# Side-chain swaps in a minibinder for a PAS domain-containing protein

The target is a PAS domain-containing protein from Rhodospirillales.

Target sequence: MAEYKGIERRLVFRLLDYWEKKKNGRKMPALDDIKASELGDDWDWCFLILLGDEGENATFHHVGSLIWPTDRSPLVGKEVSSCAEESLIKQATRFMPRVLELGVPVSIGGECLDGGDKLLYRSTLMPLSSDDEFVDALFGGANCRKVTNK

Starting binder: MKTLDEIADEQMELAVELVKALAKHLGVDDPPGYYIDVEQASSGRSLIIIKYNGKKRYKAIATDVESGLKAMLASENYDGWESDEEFDFEDDDQ

The predicted pose of the binder on its target:
Amino acid sequence: MAEYKGIERRLVFRLLDYWEKKKNGRKMPALDDIKASELGDDWDWCFLILLGDEGENATFHHVGSLIWPTDRSPLVGKEVSSCAEESLIKQATRFMPRVLELGVPVSIGGECLDGGDKLLYRSTLMPLSSDDEFVDALFGGANCRKVTNK
Amino acid sequence: MKTLDEIADEQMELAVELVKALAKHLGVDDPPGYYIDVEQASSGRSLIIIKYNGKKRYKAIATDVESGLKAMLASENYDGWESDEEFDFEDDDQ
Repeated sequence: MAEYKGIERRLVFRLLDYWEKKKNGRKMPALDDIKASELGDDWDWCFLILLGDEGENATFHHVGSLIWPTDRSPLVGKEVSSCAEESLIKQATRFMPRVLELGVPVSIGGECLDGGDKLLYRSTLMPLSSDDEFVDALFGGANCRKVTNK
Repeated sequence: MKTLDEIADEQMELAVELVKALAKHLGVDDPPGYYIDVEQASSGRSLIIIKYNGKKRYKAIATDVESGLKAMLASENYDGWESDEEFDFEDDDQ
């Protein structure tokens, strides 16, 4: 019953709160509203996707090092659809078509595989628009914990 | 049998249909500020939470739209993200 108060401790909810504040009366924020400096340490758990015409050719613009370690082949500049391996980022972007369809944030959590490891993860994917009408970018974030025994 | 991906896809499709059914029941067409959260349970069922702007949250463990809508309406004003809470705060010192 006694709910905890002011500080949101879960990444997904902090990102959703940030997104809500940045939209400032619009349906969704613009890409330019999202500031790495304001997100601080959370930025390493975030990613950004740019959309081409009609939502095609979605490409990674930023992928945080805690989602995609720096010792892997970089994703920035690559198409989201080209990520075929089981990974946290693949799961975090899996429902991109639903975000585009609905124009609202979608969060998902559960278990996923990443490089042979089983992870417990939480993720959210949120739409962005420069004209408050058509989604032209996506803001997302995810965190995880290894399942140590199976 | 089903892969984790197949389970996630089915759960998201159900969640989308529940949003539509809930919106219709509440008499809202396209309310801004809602979002969908889907949590996979180990049993293969999913916890589906829909939050509308203005603090209303609807929660169901559901396998179909009709039973899910009924459960969500019974859960009105639910607040809490059990699995997220356990997950996000586990790294305190343990």

Every structure and outcome here is a computed prediction, not a laboratory measurement.

## Variant 1: valine in place of Met12

What does a shorter side chain do in the binder's first helix?

Prediction: Modelled affinity hardly changes, so the start remains the working design. Methionine rests against target Phe95, Arg98 and Val106. In a shifted pose, valine keeps only Phe95, which may be enough nonpolar contact here.

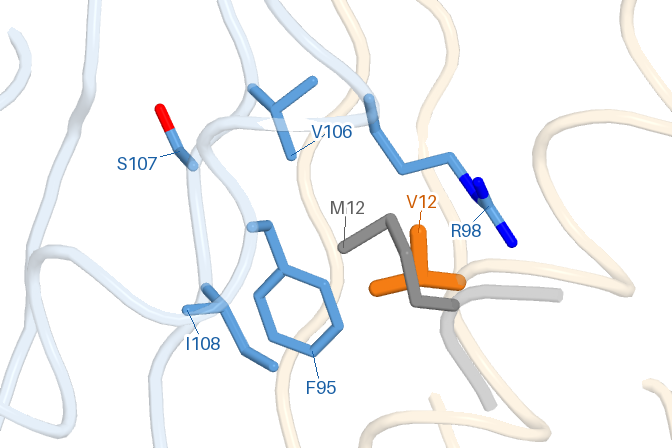
Valine (orange) in place of Met12 (gray), with target residues including Phe95, Arg98 and Val106 in blue. Each close-up shows one of several predicted models, with close polar atoms joined by dashes; the description keeps to bonds found in a majority of the models.

## Variant 2: glutamine in place of Asp5 and Val38, phenylalanine in place of Glu13

What happens when the first helix and first strand change together?

Prediction: This is a far poorer predicted binder and is dropped. Previously, Asp5 and Glu13 form salt bridges with target Arg94 and Arg98, while Val38 pairs with the target's backbone. The variant cannot be placed reliably, leaving the cause unresolved.

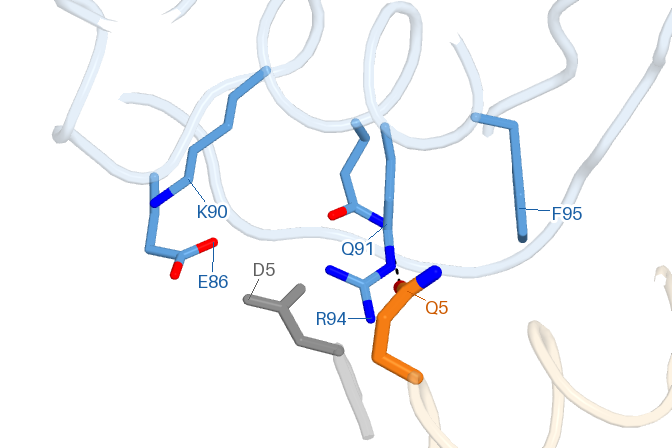
Glutamine in place of Asp5, with target Glu86, Gln91 and Arg94.

## Variant 3: leucine in place of Pro31, valine in place of Gln40

How do these loop and strand swaps fare?

Prediction: The modelled interaction gets much stronger, and this becomes the working design. Neither residue at loop position 31 holds a target contact. As the pose shifts, position 40 keeps its backbone hydrogen bond to target Gly109 but leaves Gly110. Valine's preference for strands may help, though neither swap is tested alone.

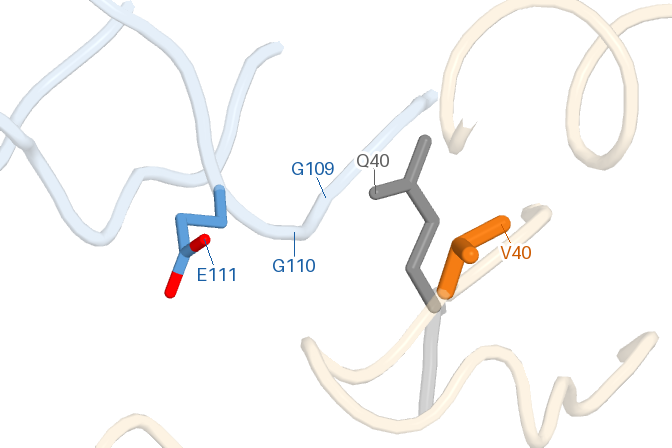
Valine in place of Gln40, with target Gly109, Gly110 and Glu111.

## Variant 4: glutamine in place of Met12, tyrosine in place of Glu85

What follows from changing the first and third helices?

Prediction: The pair is expected to reduce affinity sharply and is set aside. Gln12 retains target Phe95 but loses Val106. Tyr85 grazes target Phe13 and Arg122, where glutamate has no lasting contact. A polar amide may suit the nonpolar patch poorly, but tyrosine could also contribute.

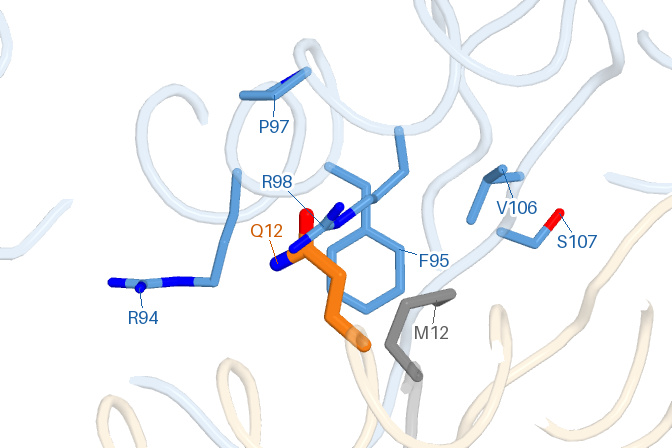
Glutamine in place of Met12, with target Phe95, Arg98 and Val106.

## Variant 5: aspartate in place of Glu13

Does this helix acid's length matter?

Prediction: Expected affinity is about level, and the working design stands. Both acids form a salt bridge with target Arg98.

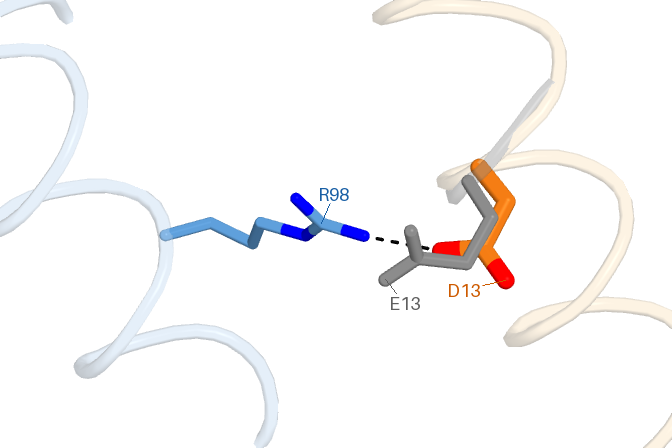
Aspartate in place of Glu13, with target Arg98.

## Variant 6: asparagine in place of Ile36, leucine in place of Val38

How does the first strand respond?

Prediction: The modelled interaction gets far weaker, so neither swap stays. Backbone hydrogen bonds to target Pro105, Ser107 and Gly109 give way to glancing contacts, the pose moves, and neighbouring binder residues lose their packing. Both replacements favor strands less than the originals, which may undermine the pairing.

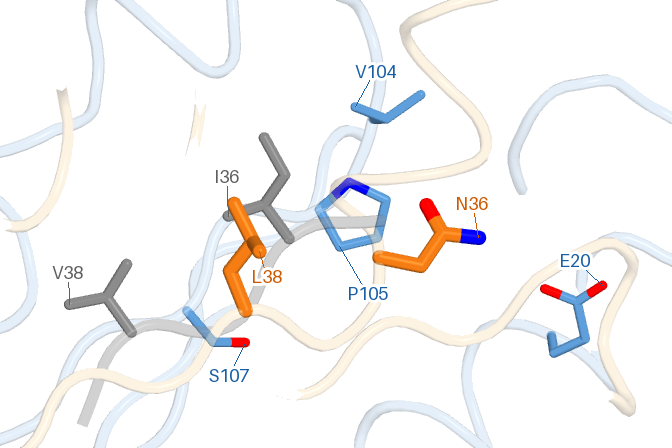
Asparagine and leucine in place of Ile36 and Val38, with target Val104, Pro105 and Ser107 and the old binder overlaid on the new pose.

## Variant 7: aspartate in place of Glu85

What does a shorter acid do in the third helix?

Prediction: This is a comparable predicted binder and is not adopted. Glutamate has no stable partner and aspartate only brushes target Arg9, suggesting a peripheral position.

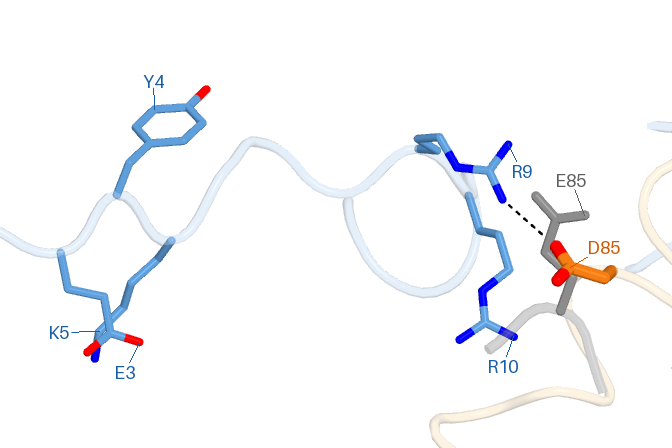
Aspartate in place of Glu85, with target Arg9 and Arg10.

## Variant 8: histidine in place of Val38, isoleucine in place of Glu85, aspartate in place of Glu86

How does a ring on the strand combine with third-helix swaps?

Prediction: The result is a poorer predicted binder and is discarded. His38 preserves the backbone bonds and adds packing against target Phe95 and Ile108. Position 85 gains a faint contact with target Arg10, and position 86 stays unengaged. These contacts do not explain the decline.

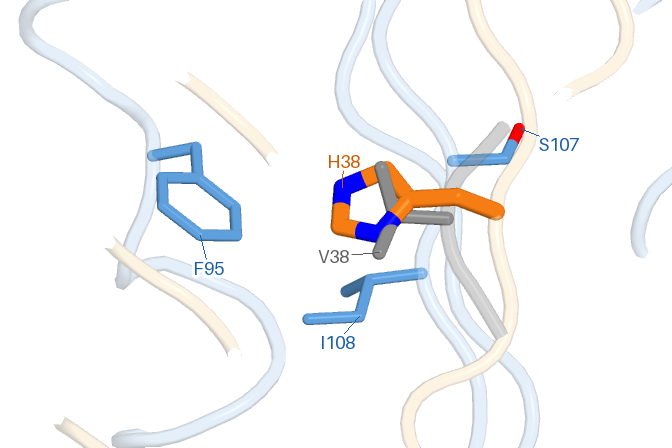
Histidine in place of Val38, with target Phe95, Ser107 and Ile108.

## Variant 9: methionine in place of Ala8

What does a longer side chain do in the first helix?

Prediction: The swap is expected to enhance affinity and joins the working design. Alanine scarcely reaches target Phe95 and Ile108, whereas methionine settles against both as the pose adjusts. Its flexible, nonpolar chain probably fills space that alanine leaves open.

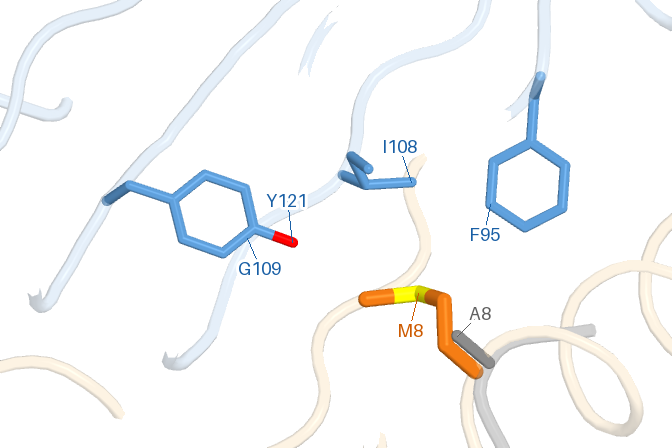
Methionine in place of Ala8, with target Phe95 and Ile108.

## Variant 10: leucine in place of Ala21, phenylalanine in place of Tyr34, arginine in place of Ile49

What comes of altering the first helix and two strands?

Prediction: This is a better predicted binder, and all three swaps carry forward. Positions 21 and 49 lack persistent target contacts before and after. Tyr34 lies against target Val104, while Phe34 only skims Val104 and Pro105. The benefit may be indirect: in the shifted pose, binder Val16 and Leu31 meet target Leu102, and binder Lys20 forms a salt bridge with target Glu101.

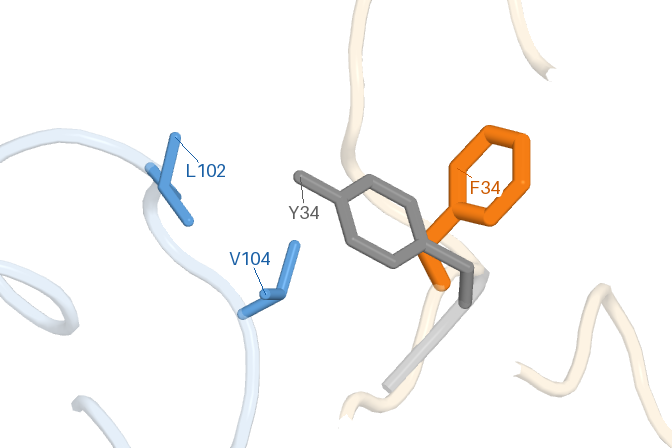
Phenylalanine in place of Tyr34, with target Leu102 and Val104.

## Variant 11: tyrosine in place of Glu82, phenylalanine in place of Glu90 and Asp91

What if aromatics replace acids in the third helix and tail?

Prediction: Modelled affinity stays much the same, and the acids remain. Either residue at 82 contacts target Phe13. Position 90 trades light contacts, and position 91 loses its salt bridge to target Arg9, which seems dispensable in this combination.

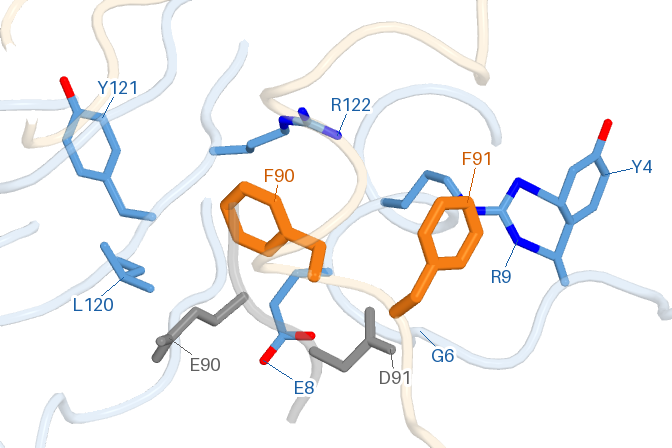
Phenylalanine in place of Glu90 and Asp91, with target Arg9, Leu120 and Arg122.

## Variant 12: phenylalanine in place of Glu13, valine in place of Ile36, asparagine in place of Asp37

What does removing two charges and trimming a strand residue do?

Prediction: Little change in affinity is expected, so the working design holds. Phe13 gives up the salt bridge to target Arg98. Val36 keeps the backbone pairing, and Asn37 hydrogen-bonds to target Ser107, which aspartate simply rests against. Gains and losses may cancel.

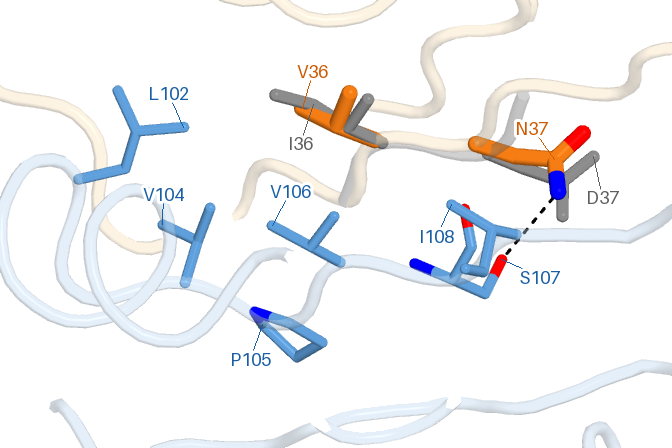
Valine and asparagine in place of Ile36 and Asp37, with target Pro105 and Ser107.

## Variant 13: methionine in place of Asp93

Does a nonpolar residue near the tail's end matter?

Prediction: The modelled interaction is about as strong, and Asp93 stays. A marginal contact with target Arg145 gives way to packing on Cys144, perhaps worth little on a mobile tail.

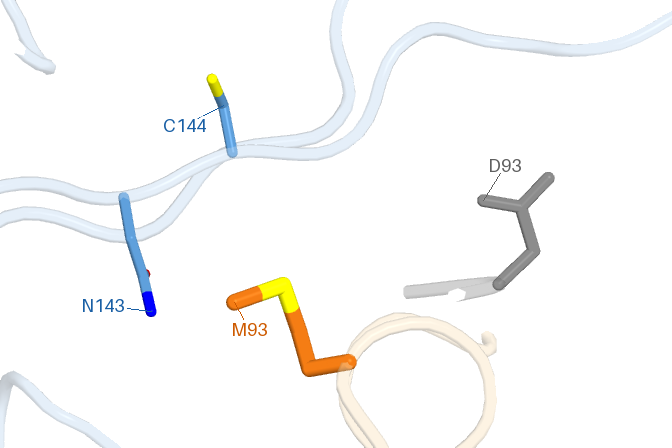
Methionine in place of Asp93, with target Asn143 and Cys144 and the old binder overlaid on the new pose.

## Variant 14: threonine in place of Leu4, histidine in place of Pro32

How do more polar helix and loop residues fare?

Prediction: The variant is a similar predicted binder and is not kept. Thr4 loosens leucine's contact with target Glu111, which also loses its hydrogen bond to binder Ser42. His32 lies against target Lys27, as proline does.

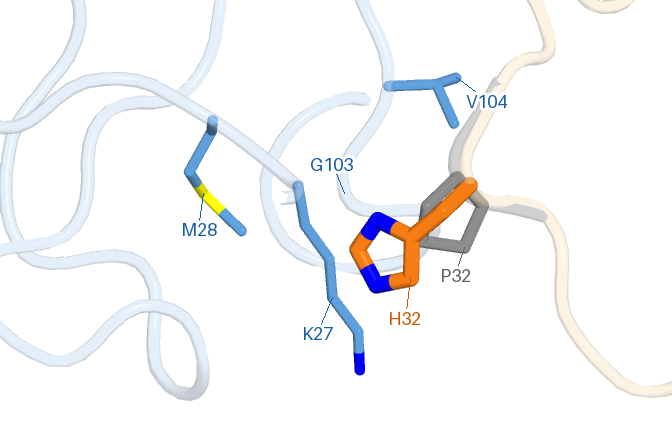
Histidine in place of Pro32, with target Lys27 and Val104.

## Variant 15: glutamate in place of Asp30

What does lengthening this loop acid do?

Prediction: Expected affinity is essentially unchanged, and Asp30 stays. A slight contact with target Lys27 becomes a salt bridge, possibly too exposed to water to add much.

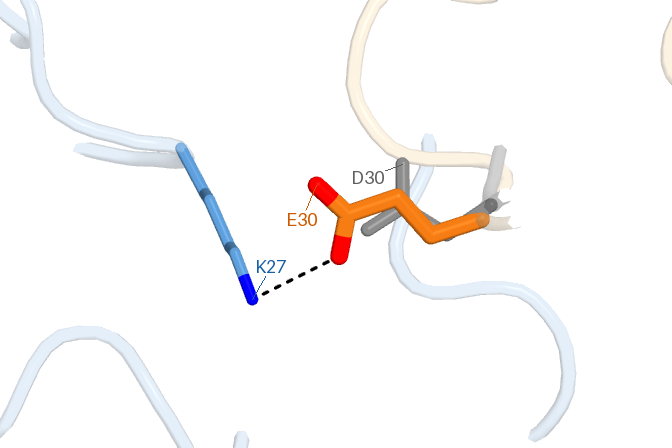
Glutamate in place of Asp30, with target Lys27.

## The overall best design

Variant 10 is a far better predicted binder than the start, with a confidently modelled interface. It carries Met8, Leu21, Leu31, Phe34, Val40 and Arg49.

Final sequence: MKTLDEIMDEQMELAVELVKLLAKHLGVDDLPGFYIDVEVASSGRSLIRIKYNGKKRYKAIATDVESGLKAMLASENYDGWESDEEFDFEDDDQ

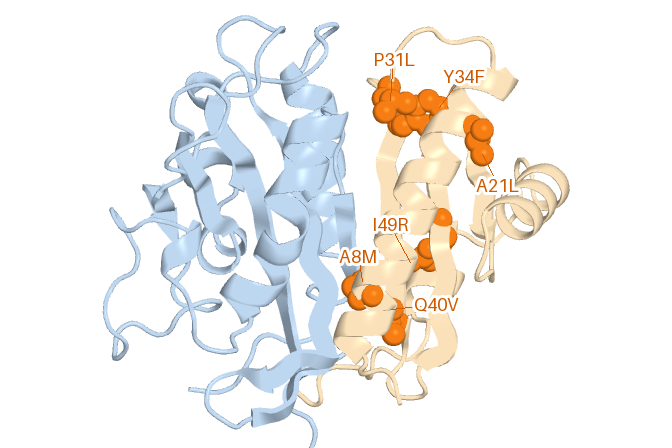
The final complex, with the target pale blue, the binder pale orange and side chains that differ from the start as orange spheres.

## What this target wants from a binder

The predictions favor a strand whose positions 36, 38 and 40 pair with the backbone of target Pro105, Ser107 and Gly109. Beta-branched residues appear suitable: isoleucine or valine at 36, and valine at 38 and 40.

On the first helix, they favor methionine at 8 and a nonpolar residue at 12, together covering target Phe95, Val106 and Ile108. Binder Val16 and Leu31 extend the packing to target Leu102. Nearby, binder acids at 5, 9 and 13 meet target Arg94 and Arg98, and binder Lys20 meets target Glu101, although the acid at 13 can be replaced in one combination.

The predictions argue against disturbing the strand pairing, replacing Val38 or making position 12 polar, though each warning rests on combined swaps. Extra contacts from binder positions 30 and 93 bring no clear predicted gain.